The target is human RPABC3, a subunit shared by RNA polymerases I, II and III: AGILFEDIFDVKDIDPEGKKFDRVSRLHCESESFKMDLILDVNIQIYPVDLGDKFRLVIASTLYEDGTLDDGEYNPTDDRPSRADQFEYVMYGKVYRIEGDETSTEAATRLSAYVSYGGLLMRLQGDANNLHGFEVDSRVYLLMKKLAF

The starting binder is a 126-residue nanobody: QVQLVESGGGLVQAGGSLRLSCAASGRTSSITVTGWYRQAPGKQRELVAAIDIGGSTEYGDFVKGRFTISRGNAKNTVYLQMNSLSVEDTAVYYCAASTKNLDGGAFYVGGAYKYWGQGTQVTVSS

Backbone model:
Amino acid sequence: AGILFEDIFDVKDIDPEGKKFDRVSRLHCESESFKMDLILDVNIQIYPVDLGDKFRLVIASTLYEDGTLDDGEYNPTDDRPSRADQFEYVMYGKVYRIEGDETSTEAATRLSAYVSYGGLLMRLQGDANNLHGFEVDSRVYLLMKKLAF
Amino acid sequence: QVQLVESGGGLVQAGGSLRLSCAASGRTSSITVTGWYRQAPGKQRELVAAIDIGGSTEYGDFVKGRFTISRGNAKNTVYLQMNSLSVEDTAVYYCAASTKNLDGGAFYVGGAYKYWGQGTQVTVSS
């Protein structure tokens, strides 16, 4: 409950259009299943990422593991486990655009979901069945952990 | 496993200055972000300033250049220098720390900070 998307991605390219900021790189990633494409801005000053790295990505609507809505607010009396405890890198942002043909009668419809994490951008693109939980103007967490091989 | 203790709060006249300190103890090497939050009566807790281990800083919009967050040298201490204080700055100020790398709006999310201090009262009189 509360997880909108989860997959493992492989970093295929870094800053293919050149670097705009010293602390941020734009990653071009593919899921291990080859069904999803990801473009993601990451602060590589604090969280280095190299070509060929693999990472687990979770997009969630709440940090509570039980799915309780948190709205991003702190509750000092709440000691429930945070979904973030299992991850290394956290962003919080807003879905600002969803593109694609949601009404198509074709067998497979591709969608693109766009999220802004305080100006750091994500485009998650793939089969609509994997993206139906995304809603424009909703707030989401990005949770990321590099995988060792 | 990390304990945070704030100090430096008190009563100050409008236009005055205060310097808050947050001392961390325990497994302090795991801390990646330290921040200051404040909560006035009847309001939600809000970010004042945050600093990560890379030296990047973030400030709440209401700060408007009046406050500065900084890290002490070899001591596990983070400071908040508050200048040009006004009555609207009256609140309990909390130190908070995260062991996760935060960016992209997450500095503003209280739920991303695992450790919190008990708070120190700042009162600005007119």

The site centres on a target strand running through E88, V90 and Y92, with loops around it. The nanobody's CDR3 pairs with this strand through backbone hydrogen bonds, its CDR2 reaches target Q45, and its framework meets target E73 and Y74. Numbering is sequential along each chain rather than by an antibody scheme.

All structures and binding effects here are computed, so experiments might show something different. Each trial makes one substitution in the baseline, the best nanobody so far.

Trial 1 is K100→R in CDR3. The lysine hydrogen-bonds to the backbone of target D85 and F87 and rests against D85 and V90. How does the variant's affinity compare with the baseline's?

Prediction: It matches closely, and K100 stays. Arginine forms a salt bridge with target D85 and touches A84, F87 and V90, but gives up the hydrogen bonds, apparently an even trade.

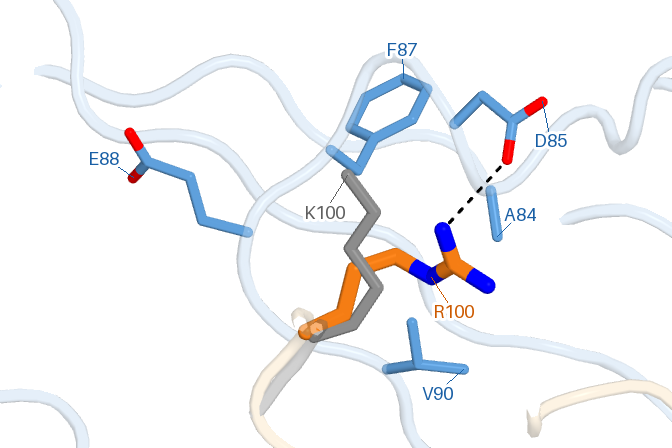
K100→R beside target A84, D85, F87 and V90, with the old side chain in gray, the new one in orange and target residues in blue. Dashes in these pictures mark polar contacts in a single prediction; some don't hold up in repeat predictions, and the text doesn't count them.

Trial 2 is A106→V, at a CDR3 alanine nestled against target V90 and M91. Does it improve binding, or is it a liability?

Prediction: It is a severe liability, and is dropped. The variant has no reliable placement on the target, so there are no new contacts to read. The space may fit only a methyl group.

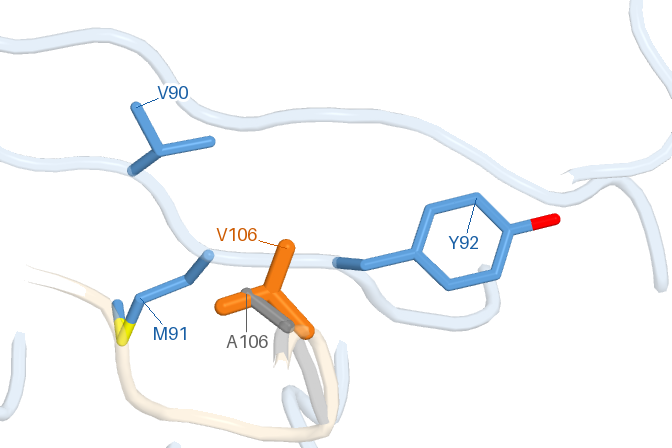
A106→V with target V90, M91 and Y92.

Trial 3 is G110→E, where the CDR3 glycine grazes target G72 and Y74. Is it affinity-enhancing, affinity-reducing or neutral?

Prediction: Neutral, so G110 remains. Glutamate touches target P76 but sits near the like charge of E73. Binder W116 moves from target Y74 to P76, while binder R45 and V109 lose target Y74 and G72, respectively. This loop seems to tolerate some rearrangement.

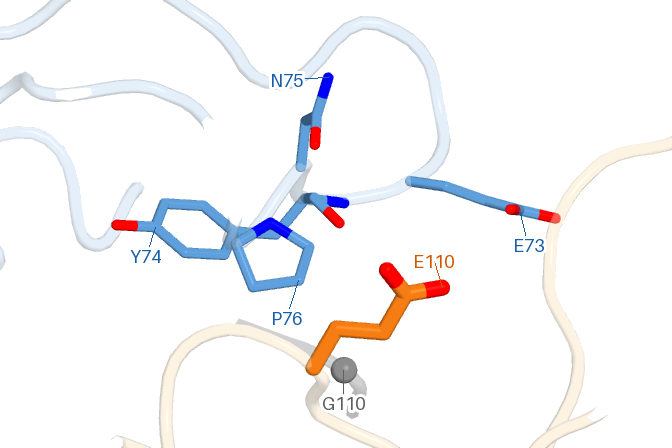
G110→E with target E73, Y74, N75 and P76.

Trial 4 is G105→K. This CDR3 glycine makes only faint contact with target Y92, Y117 and G118. Does lysine hurt or help binding?

Prediction: It hurts, and is set aside. Lysine lies against target Y92 and G118, but binder K100 loses its hydrogen bond to target F87, and binder R45 slides from target Y74 to P76. Making room for a side chain may shift the nanobody.

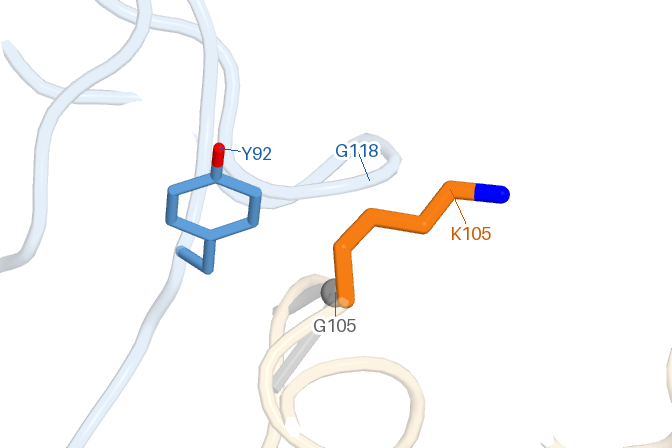
G105→K with target Y92 and G118.

Trial 5, G105→F, puts an aromatic ring at the same lightly engaged position. Where does its affinity stand against the baseline?

Prediction: It falls short, so G105 stays. Phenylalanine contacts target Y92 and G118 and takes over binder G104's backbone hydrogen bond to Y92. Since charged and aromatic residues both lose ground, the loop probably benefits from glycine's small size or flexibility.

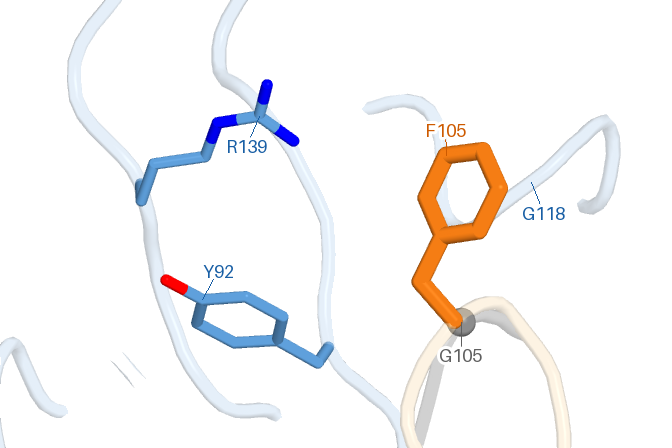
G105→F with target Y92, G118 and R139.

Trial 6 is G104→M, at the neighbouring glycine whose backbone hydrogen-bonds to that of target Y92. Is methionine an improvement or a liability for binding?

Prediction: A major liability, and it is discarded. No dependable bound arrangement emerges. A side chain here may prevent CDR3 from lying close enough to pair with the target strand.

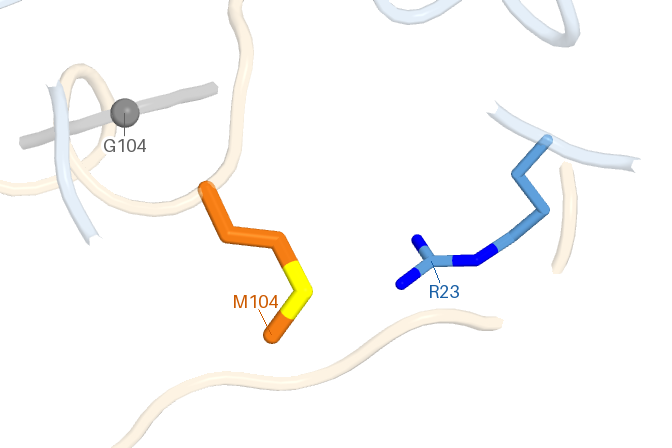
G104→M near target R23, with the old binder laid onto the new pose.

Trial 7, G104→I, replaces the same backbone partner of target Y92 with a branched residue. Does it enhance affinity, reduce it or leave it alone?

Prediction: It reduces affinity sharply, and G104 is retained. Again the placement is too uncertain to interpret. With two differently shaped side chains faring badly, the likely need is for minimal bulk or for backbone angles that glycine adopts easily.

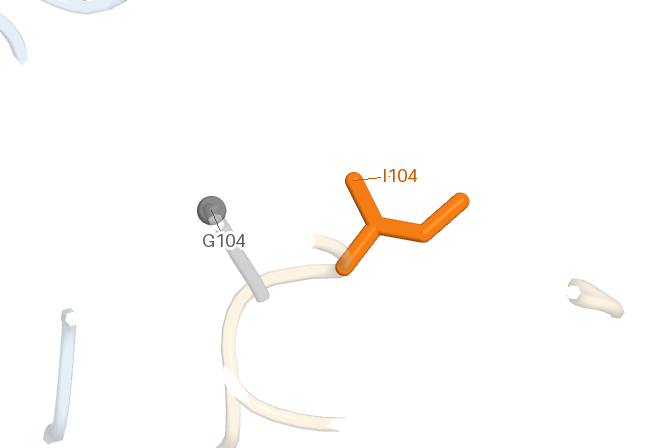
G104→I with the old binder laid onto the new pose and no target residue near enough to draw.

Trial 8 is A112→L, at a CDR3 alanine that just brushes target L63. Does the longer side chain help or hurt binding?

Prediction: It helps greatly, and this variant becomes the baseline. Leucine settles against target L63 and V90, and binder K100 gains a hydrogen bond to the backbone of target A84. The gain probably comes from covering a hydrophobic patch that alanine can hardly reach.

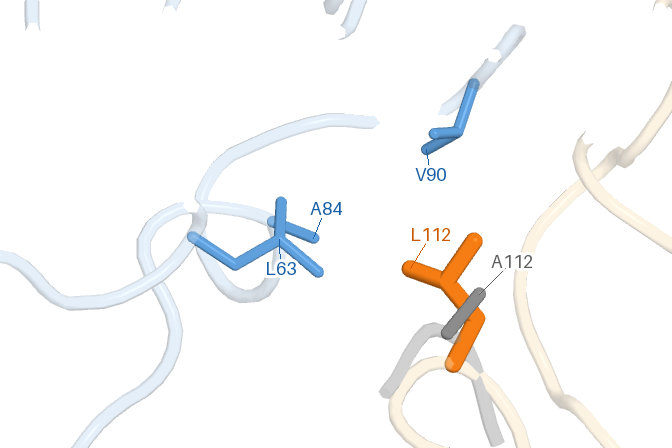
A112→L with target L63, A84 and V90.

Trial 9 is S56→G in CDR2, where serine hydrogen-bonds to target Q45. How does the variant compare with the baseline in affinity?

Prediction: It slightly outperforms the baseline and is carried forward. Glycine loses the hydrogen bond and keeps only a glancing contact with target Q45, so the contacts do not explain the gain.

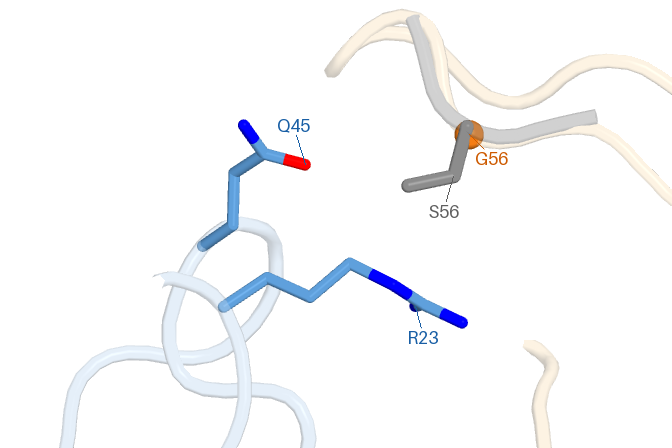
S56→G with target R23 and Q45.

Trial 10 is K100→Q. The lysine now hydrogen-bonds to the backbone of target A84, D85 and F87. Does glutamine improve binding, or is it a liability?

Prediction: Neither, and K100 stays. Glutamine keeps the bond to target A84 and touches V90. Binder K114 gains a salt bridge with target D85, while binder D103 loses one with target R23. Position 100 appears to accept several long polar residues, charged or not.

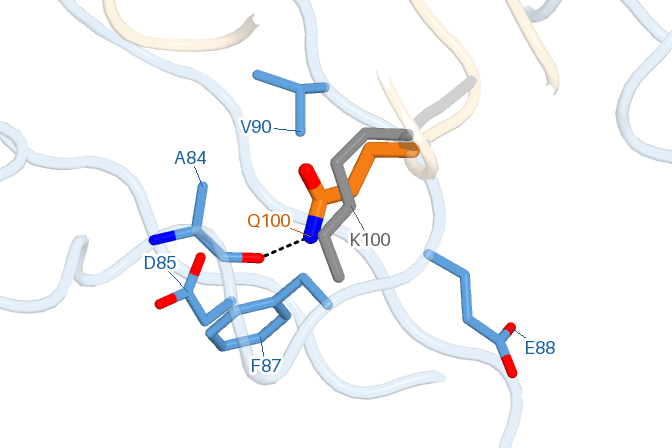
K100→Q with target A84, D85, F87 and V90.

Trial 11 tries A106→V on the current baseline, where the alanine still sits against target V90 and M91. Is it affinity-enhancing, affinity-reducing or neutral in this setting?

Prediction: Strongly affinity-reducing, so A106 remains. Valine adds contact with target Y92, but binder V109 and G111 lose their interactions with target G72, and binder L112 loses target V90. The extra bulk seems to lever the following stretch of CDR3 out of place.

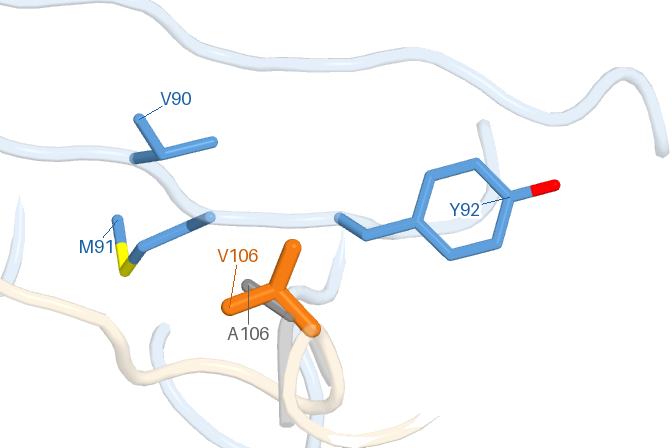
A106→V beside target V90, M91 and Y92.

Trial 12 is G111→L, at a CDR3 glycine that shares a backbone hydrogen bond with target G72. Does leucine hurt or help binding?

Prediction: It helps slightly and joins the baseline. The hydrogen bond survives, and the side chain meets target L63, Y64, D70 and G72. This glycine apparently has room beside it, and covering that surface may account for the small gain.

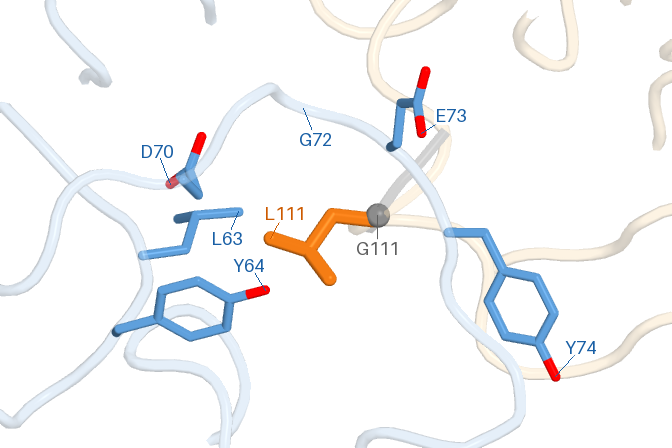
G111→L with target L63, Y64, D70 and G72.

Trial 13 is V109→I, where the CDR3 valine leans on target G72, Y92 and Y141. How does the variant's affinity measure up to the baseline's?

Prediction: It is about the same, and V109 is kept. Isoleucine touches the same target residues, suggesting that valine already supplies the useful contact with these aromatic rings.

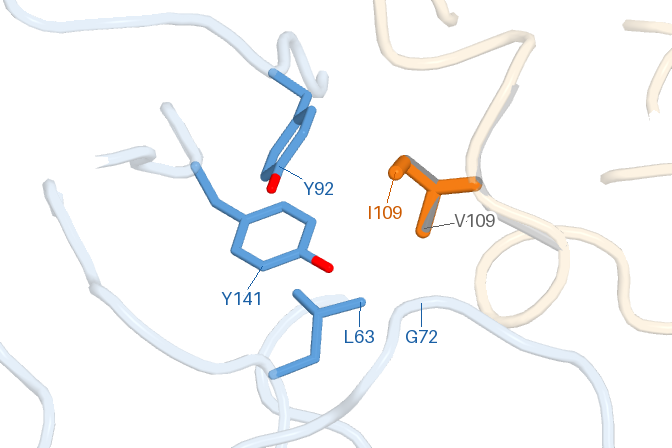
V109→I with target L63, G72, Y92 and Y141.

Trial 14 is I53→L, at a CDR2 residue that only skims target I46. Is this an improvement in binding or a liability?

Prediction: It is neutral, and I53 stays. Leucine makes no consistent contact with the target. The position is probably too peripheral for this change of shape to matter.

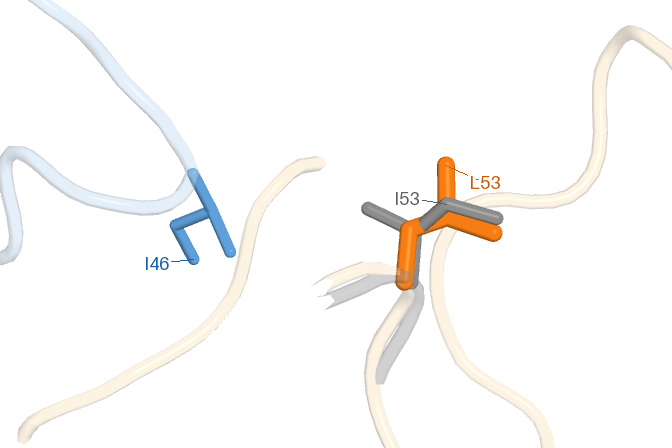
I53→L with target I46.

Trial 15 is L111→V, changing the leucine that spans target L63, Y64, D70 and G72. Does it enhance affinity, reduce it or make no difference?

Prediction: It reduces affinity, so L111 remains. Valine keeps the backbone hydrogen bond to target G72 but none of the side-chain packing. It is likely too short, and since glycine trails leucine only slightly, branching next to the backbone may carry its own cost.

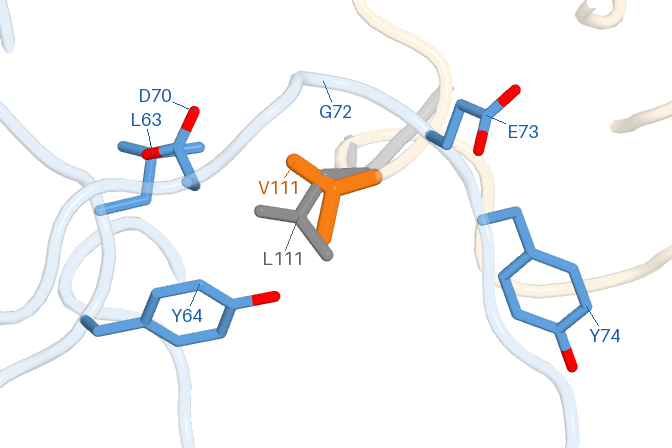
L111→V with target L63, Y64, D70 and G72.

The best design overall combines S56→G, G111→L and A112→L. Its interface is modelled with confidence, and it is predicted to bind far better than the start: QVQLVESGGGLVQAGGSLRLSCAASGRTSSITVTGWYRQAPGKQRELVAAIDIGGGTEYGDFVKGRFTISRGNAKNTVYLQMNSLSVEDTAVYYCAASTKNLDGGAFYVGLLYKYWGQGTQVTVSS

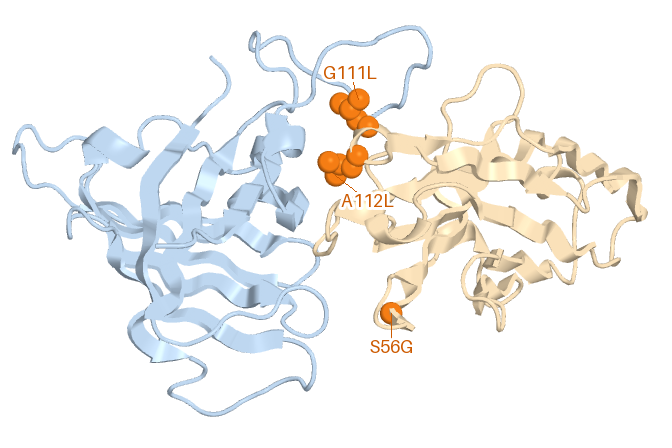
The whole final complex, with the target in pale blue, the binder in pale orange and side chains that differ from the start as orange spheres.

Against this target, the predictions favor a CDR3 that lies close along the E88 to Y92 strand. Binder N101, D103 and G104 provide the backbone pairing, and D103 also reaches target R23 and N43, though no trial varies N101 or D103. This stretch does best with glycine at 104 and 105 and alanine at 106.

Further along the binder, the predictions favor hydrophobic reach. Leucine at 112, against target L63 and V90, gives the largest gain, leucine at 111 adds a little, and either valine or isoleucine suits 109. Position 100 accepts lysine, arginine or glutamine, and glycine is slightly preferred to serine at 56. The changes to avoid are valine at 111 and added bulk from 104 to 106, especially at 104 and 106.